Interviewer: What is the target, and where does the binder sit?

Designer: It is a HicB family antitoxin from a type II toxin-antitoxin system of an Omnitrophica bacterium. The binder, a nanobody, covers a site of helix, strands and loops that mixes hydrophobic and charged side chains. All structures and outcomes here are computed, not measured.

Interviewer: The target sequence is: MPNTIEIDGFEAAINYDSDLKMFRGEFLGMNGGVDFYARDSEDLEKEALLSLKVFFQMCQEDGVKPQKTD

The starting nanobody, numbered sequentially rather than by an antibody scheme, is: EVQLVESGGGLVQPGGSLRLSCAASDYSSIVIFMGWYRQAPGKGREFVAAIFLSGIKYYADSVKGRFTISRDNSKNTVYLQMNSLRAEDTAVYYCAARFVFLPNSLYWGQGTQVTVSS

Computed backbone of the complex, before any changes:
């Protein structure tokens, strides 16, 4: 499994969580925590896209920029 | 603070059924994932089943076809329907969950005992 993948133009770091026995991804450079989980690597993109959608909706509702600006 | 509360455990004969519930007692949110794990005496904790944000479900091979995971409309309560129970299913069952709006932390319930015995 690569350490990072690109989803919808955003970079996410991927690791395996041995306690949960599943993959965990976290988007980089976001103005908040945006993570996703899957048991099979083939499902990671689907979970990631949905998590990203929820995060963007939250940012729009709260008036927060999704990405950090430094 | 969020707390997970399991319920539905008990004593049941082989071939019987039980339904476990796991609910967030102090918070209602979208679940990134919720999973069931179990631990028999003297053994390590093992994965049983999980449901993810997308609705995709996974089961351990030992429970496929016998156990069904589902969630309610609020997405803050998850169920584990356990059919055709066997003595080997005897364990303390724990739920674990991750929620959309909470900081990067995993939540575990206190566990509910399932005993399958004639």
């Amino acid at each position: 499994m690569p350490n990072t993948i690109e989803i919808d133009g955003f970079e996410a770091a991927i690791n395996y969580d041995s306690d949960l026995k599943m993959f965990r991804g976290e988007f980089l450079g976001m103005n908040g925590g945006v993570d996703f989980y899957a048991r099979d690597s083939e499902d990671l993109e689907k979970e990631a896209l949905l998590s990203l959608k929820v995060f963007f909706q939250m940012c729009q509702e709260d008036g927060v920029k999704p990405q950090k600006t430094d | 603070e969020v707390q997970l509360v399991e319920s539905g455990g008990g004593l049941v004969q082989p071939g019987g059924s039980l339904r476990l519930s796991c609910a967030a007692s102090d918070y209602s949110s979208i679940v990134i994932f919720m999973g069931w794990y179990r631990q028999a005496p003297g053994k390590g904790r093992e994965f049983v089943a999980a449901i993810f944000l997308s609705g995709i479900k996974y089961y351990a091979d030992s429970v496929k076809g016998r156990f069904t995971i589902s969630r309610d409309n609020s997405k803050n309560t998850v169920y584990l329907q356990m059919n055709s129970l066997r003595a080997e299913d005897t364990a303390v069952y724990y739920c674990a969950a991750r929620f959309v709006f909470l900081p990067n932390s995993l939540y575990w319930g206190q566990g509910t005992q399932v005993t399958v015995s004639s």

What does F52D/L106V do?

Designer: F52 in CDR2 touches target M22, Y37, A38, R39 and E47; L106 in CDR3 touches target L20. The pair is predicted to be neutral. V106 retains its partner, while D52 meets only the like-charged E47. New contacts from binder A50 and N104 may compensate.

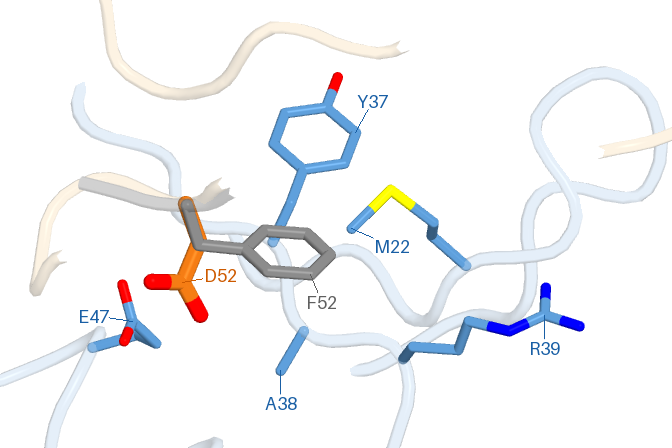
F52D beside target M22, Y37 and E47, with the old side chain gray, the new one orange and target residues blue. Only one of the repeated predictions is pictured each time, with dashes for its possible hydrogen bonds; the text counts only contacts that most of the models share.

Interviewer: And L53R/I56Y?

Designer: In CDR2, L53 rests on target L50 and S51, and I56 on target D43 and K46. Predicted affinity falls sharply. No reliable pose emerges, so crowding against the helix is only a guess.

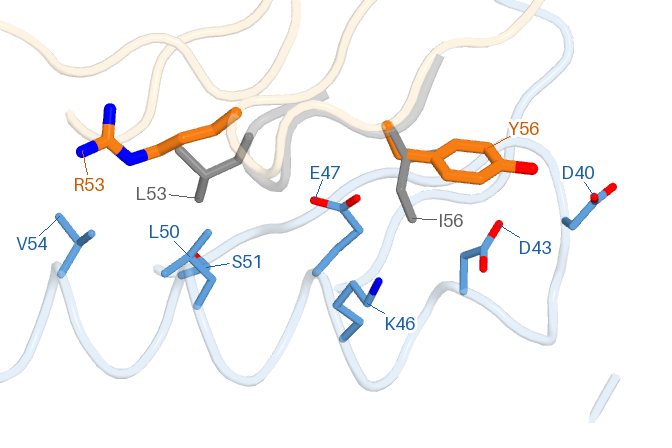
L53R/I56Y laid onto the earlier pose, near target D43, K46, L50 and S51.

Interviewer: What about I56S alone?

Designer: Replacing that isoleucine against target D43 and K46 leaves predicted binding about level. Serine hydrogen-bonds to K46, perhaps offsetting lost packing.

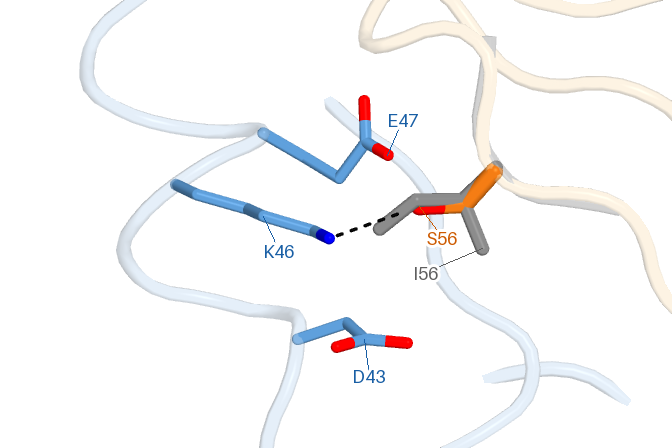
I56S with target D43, K46 and E47.

Interviewer: How does Y58D fare?

Designer: Y58 in CDR2 lies against target R39 and D40 and hydrogen-bonds to D43. The modelled interaction gets stronger. D58 forms a salt bridge with R39; either that or shedding the bulky ring could help. This becomes the best design so far, the base for further changes.

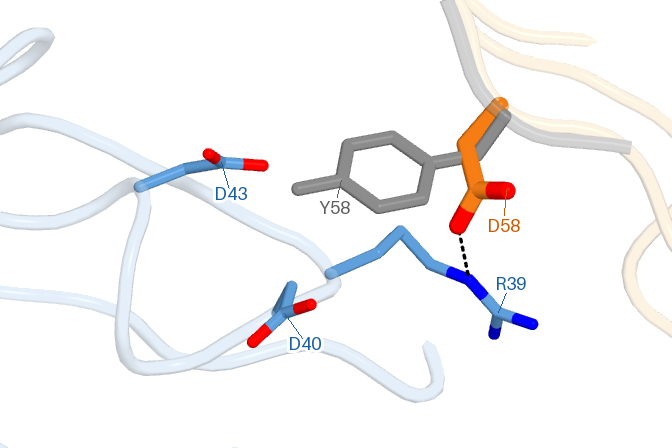
Y58D with target R39, D40 and D43.

Interviewer: What happens with F101N?

Designer: F101 in CDR3 now contacts target F55 and M58. Predicted affinity hardly moves. Asparagine keeps only M58, suggesting the ring's contact with F55 is dispensable.

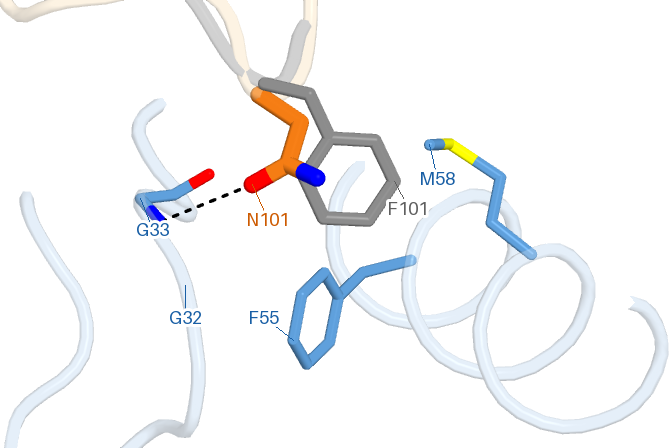
F101N near target F55 and M58.

Interviewer: And I32V/R98D?

Designer: I32 in CDR1 touches target D35 and Y37. R98 in CDR3 salt-bridges that aspartate, hydrogen-bonds to that tyrosine and sits near target R24. The variant is predicted to bind about as well. V32 loses D35, while D98 pairs with R24 but faces D35, so attraction and repulsion may simply trade places.

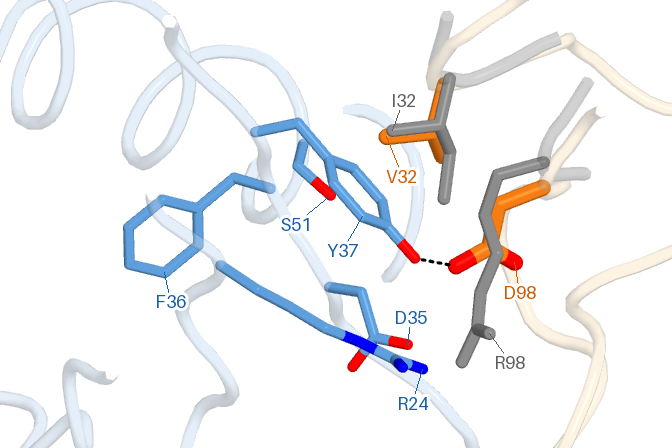
I32V/R98D with target R24, D35 and Y37.

Interviewer: What of D58G/L106V?

Designer: D58 holds the salt bridge to target R39, and L106 leans on target L20. Predicted affinity rises. G58 only grazes R39, and V106 still meets L20. Binder R98 is no longer close to target R24, possibly easing repulsion, but neither change can be credited alone. Both carry forward in the best design so far.

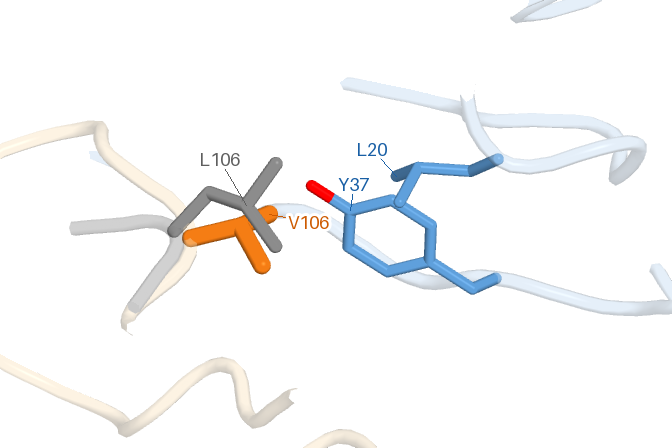
L106V with target L20 and Y37.

Interviewer: What does S54P do?

Designer: S54 in CDR2 touches target K46 and hydrogen-bonds to target E47 through both backbone and side chain. The modelled interaction gets much weaker. Proline makes no stable contact, and binder F52 and I56 each lose one. Its missing backbone NH and rigid ring probably disrupt the loop's fit.

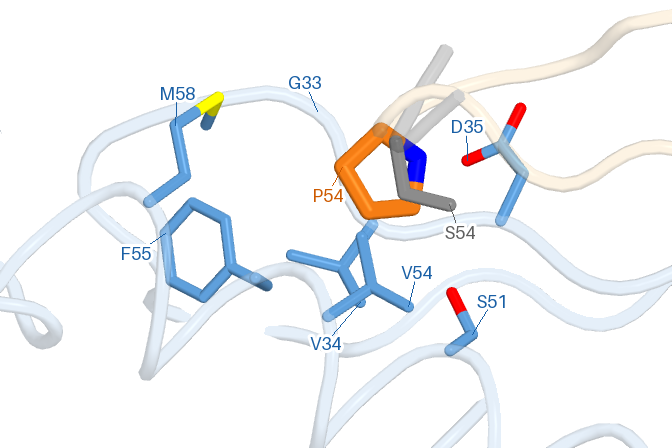
S54P, with the old binder laid onto the new pose, showing target D35, S51, V54 and F55.

Interviewer: How about R98D/F101Y?

Designer: R98 pairs with target D35 and lies against target Y37; F101 touches target F55 and M58. This variant is predicted to bind worse. D98 hydrogen-bonds to target Y37 but faces D35, this time without a bridge to R24. Y101 exchanges its packing for a backbone hydrogen bond to target G33. Either change could be responsible.

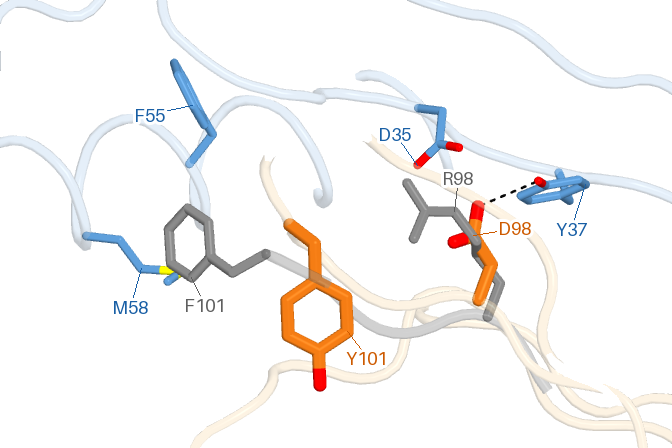
R98D/F101Y with target D35, Y37, F55 and M58.

Interviewer: And I32A/F101Y?

Designer: I32 sits against target Y37, and F101 against target F55 and M58. Predicted affinity falls. Those contacts survive, and Y101 adds a hydrogen bond to target D62, so the contacts offer no clear explanation. Alanine may fill the space less well, or tyrosine may fit poorly.

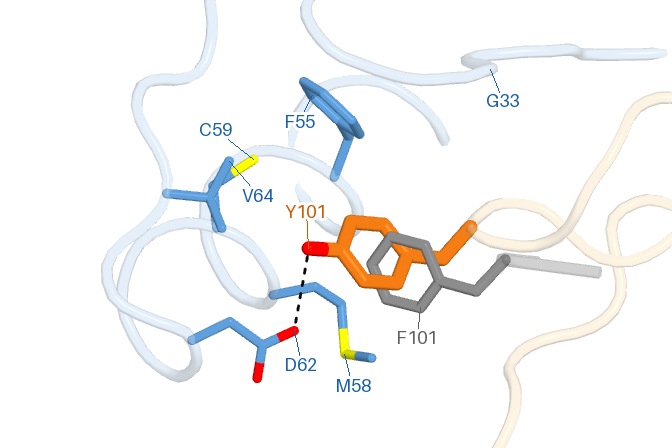
F101Y near target F55, M58 and D62.

Interviewer: What comes of S54A/V100I?

Designer: S54 has its two hydrogen bonds to target E47, and V100 in CDR3 touches target V54 and M58. Together the changes are predicted to be neutral. I100 keeps V54, and A54 keeps the backbone bond, which suggests that bond matters more than serine's hydroxyl.

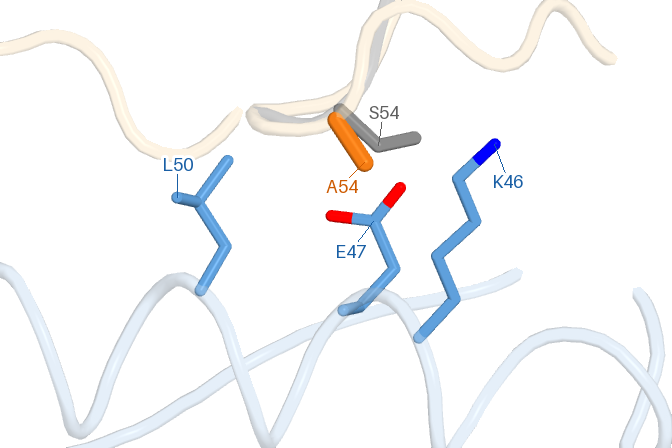
S54A with target K46, E47 and L50.

Interviewer: And I30L/F52L?

Designer: I30 in CDR1 contacts target V54 and M58, while F52 spans target M22, Y37, A38 and R39. The modelled interaction weakens. L30 loses M58; L52 loses M22 and R39 but reaches E47. Reduced packing may be the cause, though the earlier F52D variant cautions against calling the ring essential.

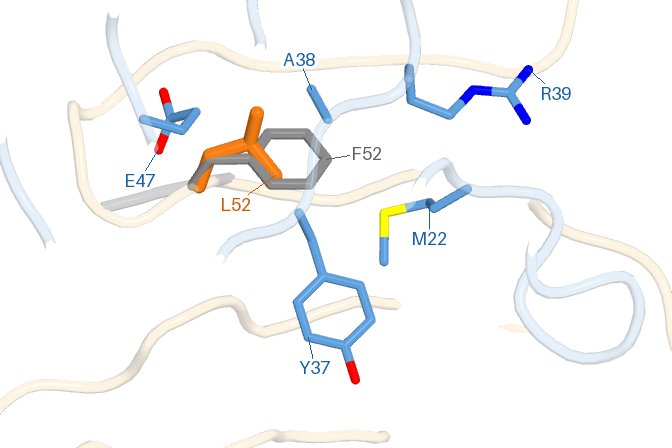
F52L with target M22, Y37, A38, R39 and E47.

Interviewer: How does L53M/F101L fare?

Designer: L53 touches target L50 and S51, its backbone bonded to E47; F101 meets target F55 and M58. Predicted affinity is essentially unchanged. Methionine preserves all three contacts and L101 retains M58, so both seem adequate hydrophobic substitutes.

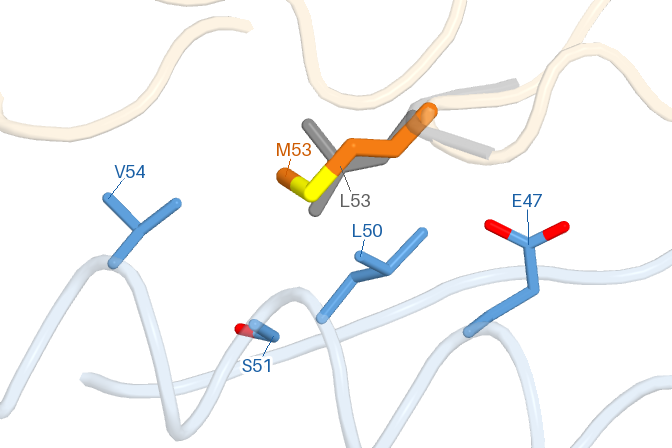
L53M with target E47, L50 and S51.

Interviewer: What about P103R?

Designer: P103 in CDR3 has no consistent partner on the target. The change is predicted to be neutral. Arginine finds none either, probably because this position lies outside the interface.

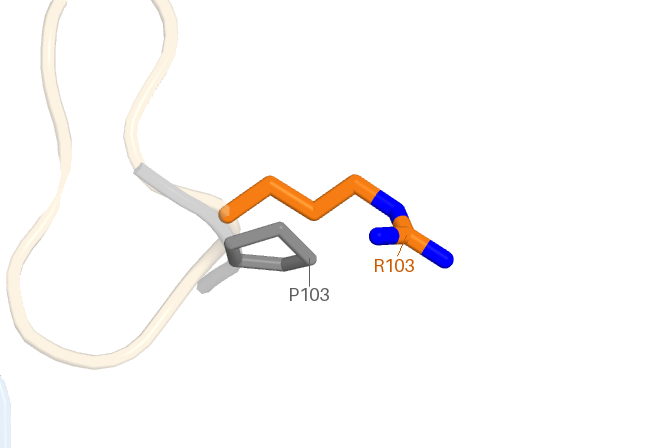
P103R, with no target residue near enough to draw.

Interviewer: And F33V/G58P?

Designer: F33 in CDR1 nestles against target L20, M22 and Y37, while G58 just brushes target R39. The variant is predicted to bind far worse. V33 loses L20, P58 contacts R39, and binder L53 loses its backbone bond to target E47. An underfilled hydrophobic patch, a loop distorted by proline, or both could explain it.

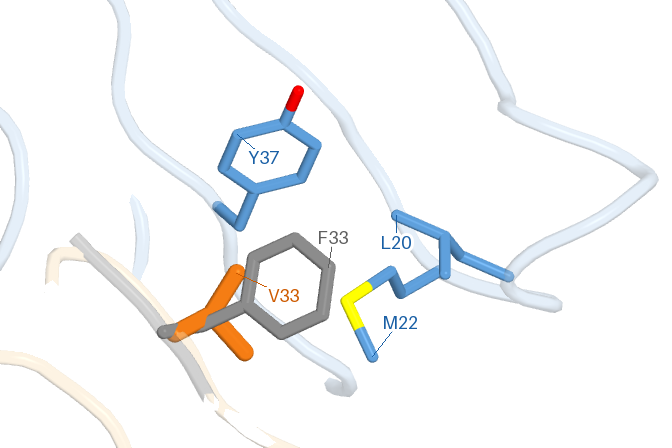
F33V with target L20, M22 and Y37.

Interviewer: What does F33L/L53Y do?

Designer: F33 covers that same patch, and L53 meets target E47, L50 and S51. The pair is predicted to be strongly deleterious. L33 misses target L20, while Y53 touches target L50 and V54, giving up S51 and the bond to E47. Leucine may be too small at one position, or tyrosine too large at the other.

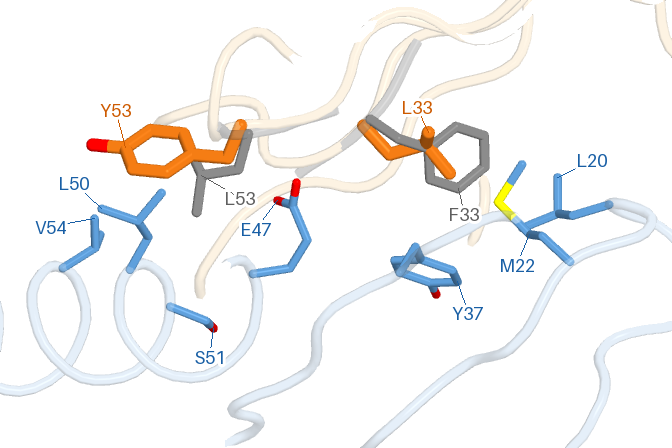
F33L/L53Y with target L20, M22, E47, L50 and V54.

Interviewer: And F33N/S54L?

Designer: F33 rests on target L20, M22 and Y37, and S54 on target K46 and E47. Predicted affinity drops steeply. The pose is too uncertain to assign contacts. A polar residue on the hydrophobic patch or extra bulk beside the helix might be responsible.

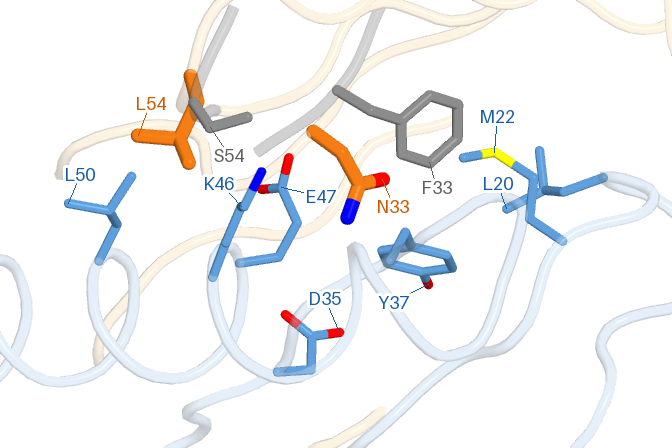
F33N/S54L with target L20, M22, Y37, K46 and E47.

Interviewer: Which design comes out best overall?

Designer: The one carrying Y58G/L106V relative to the start, which it is predicted to outbind by a wide margin, with a confidently modelled interface. Its sequence is: EVQLVESGGGLVQPGGSLRLSCAASDYSSIVIFMGWYRQAPGKGREFVAAIFLSGIKGYADSVKGRFTISRDNSKNTVYLQMNSLRAEDTAVYYCAARFVFLPNSVYWGQGTQVTVSS

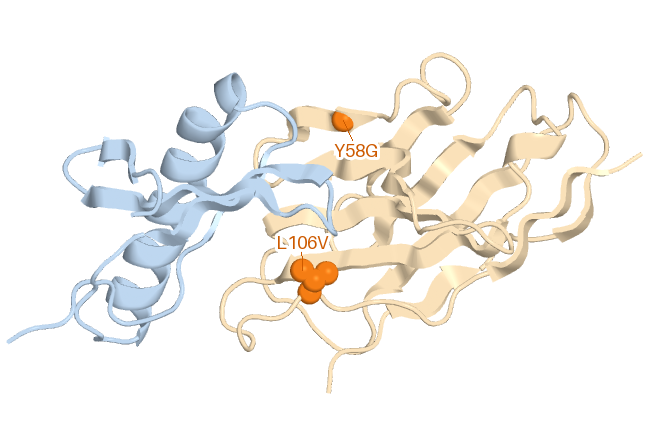
The final complex, with the target pale blue, the binder pale orange and the changes Y58G/L106V as orange spheres.

Interviewer: So what does this target want from a binder?

Designer: The predictions favor hydrophobic cover over target L20, M22 and Y37. Binder F33 spans all three, helped by I32 and F52, while the binder's own Y37, V106 and W108 surround L20. Every variant replacing F33 is predicted to bind far worse, although each carries a second change.

Along the target helix, they favor leucine or methionine at binder position 53 and serine or alanine at 54, preserving the backbone bonds to target E47. Hydrophobic binder residues I30, V100 and F101 cover target V54, F55 and M58, and binder R98 pairs with target D35. Glycine at binder position 58 with valine at 106 is the preferred combination, while 56 tolerates serine and 103 arginine.

They argue against proline at 54 and, less certainly because the changes come in pairs, against smaller residues at 33, bulkier ones at 53 or 54, proline at 58 and tyrosine at 101.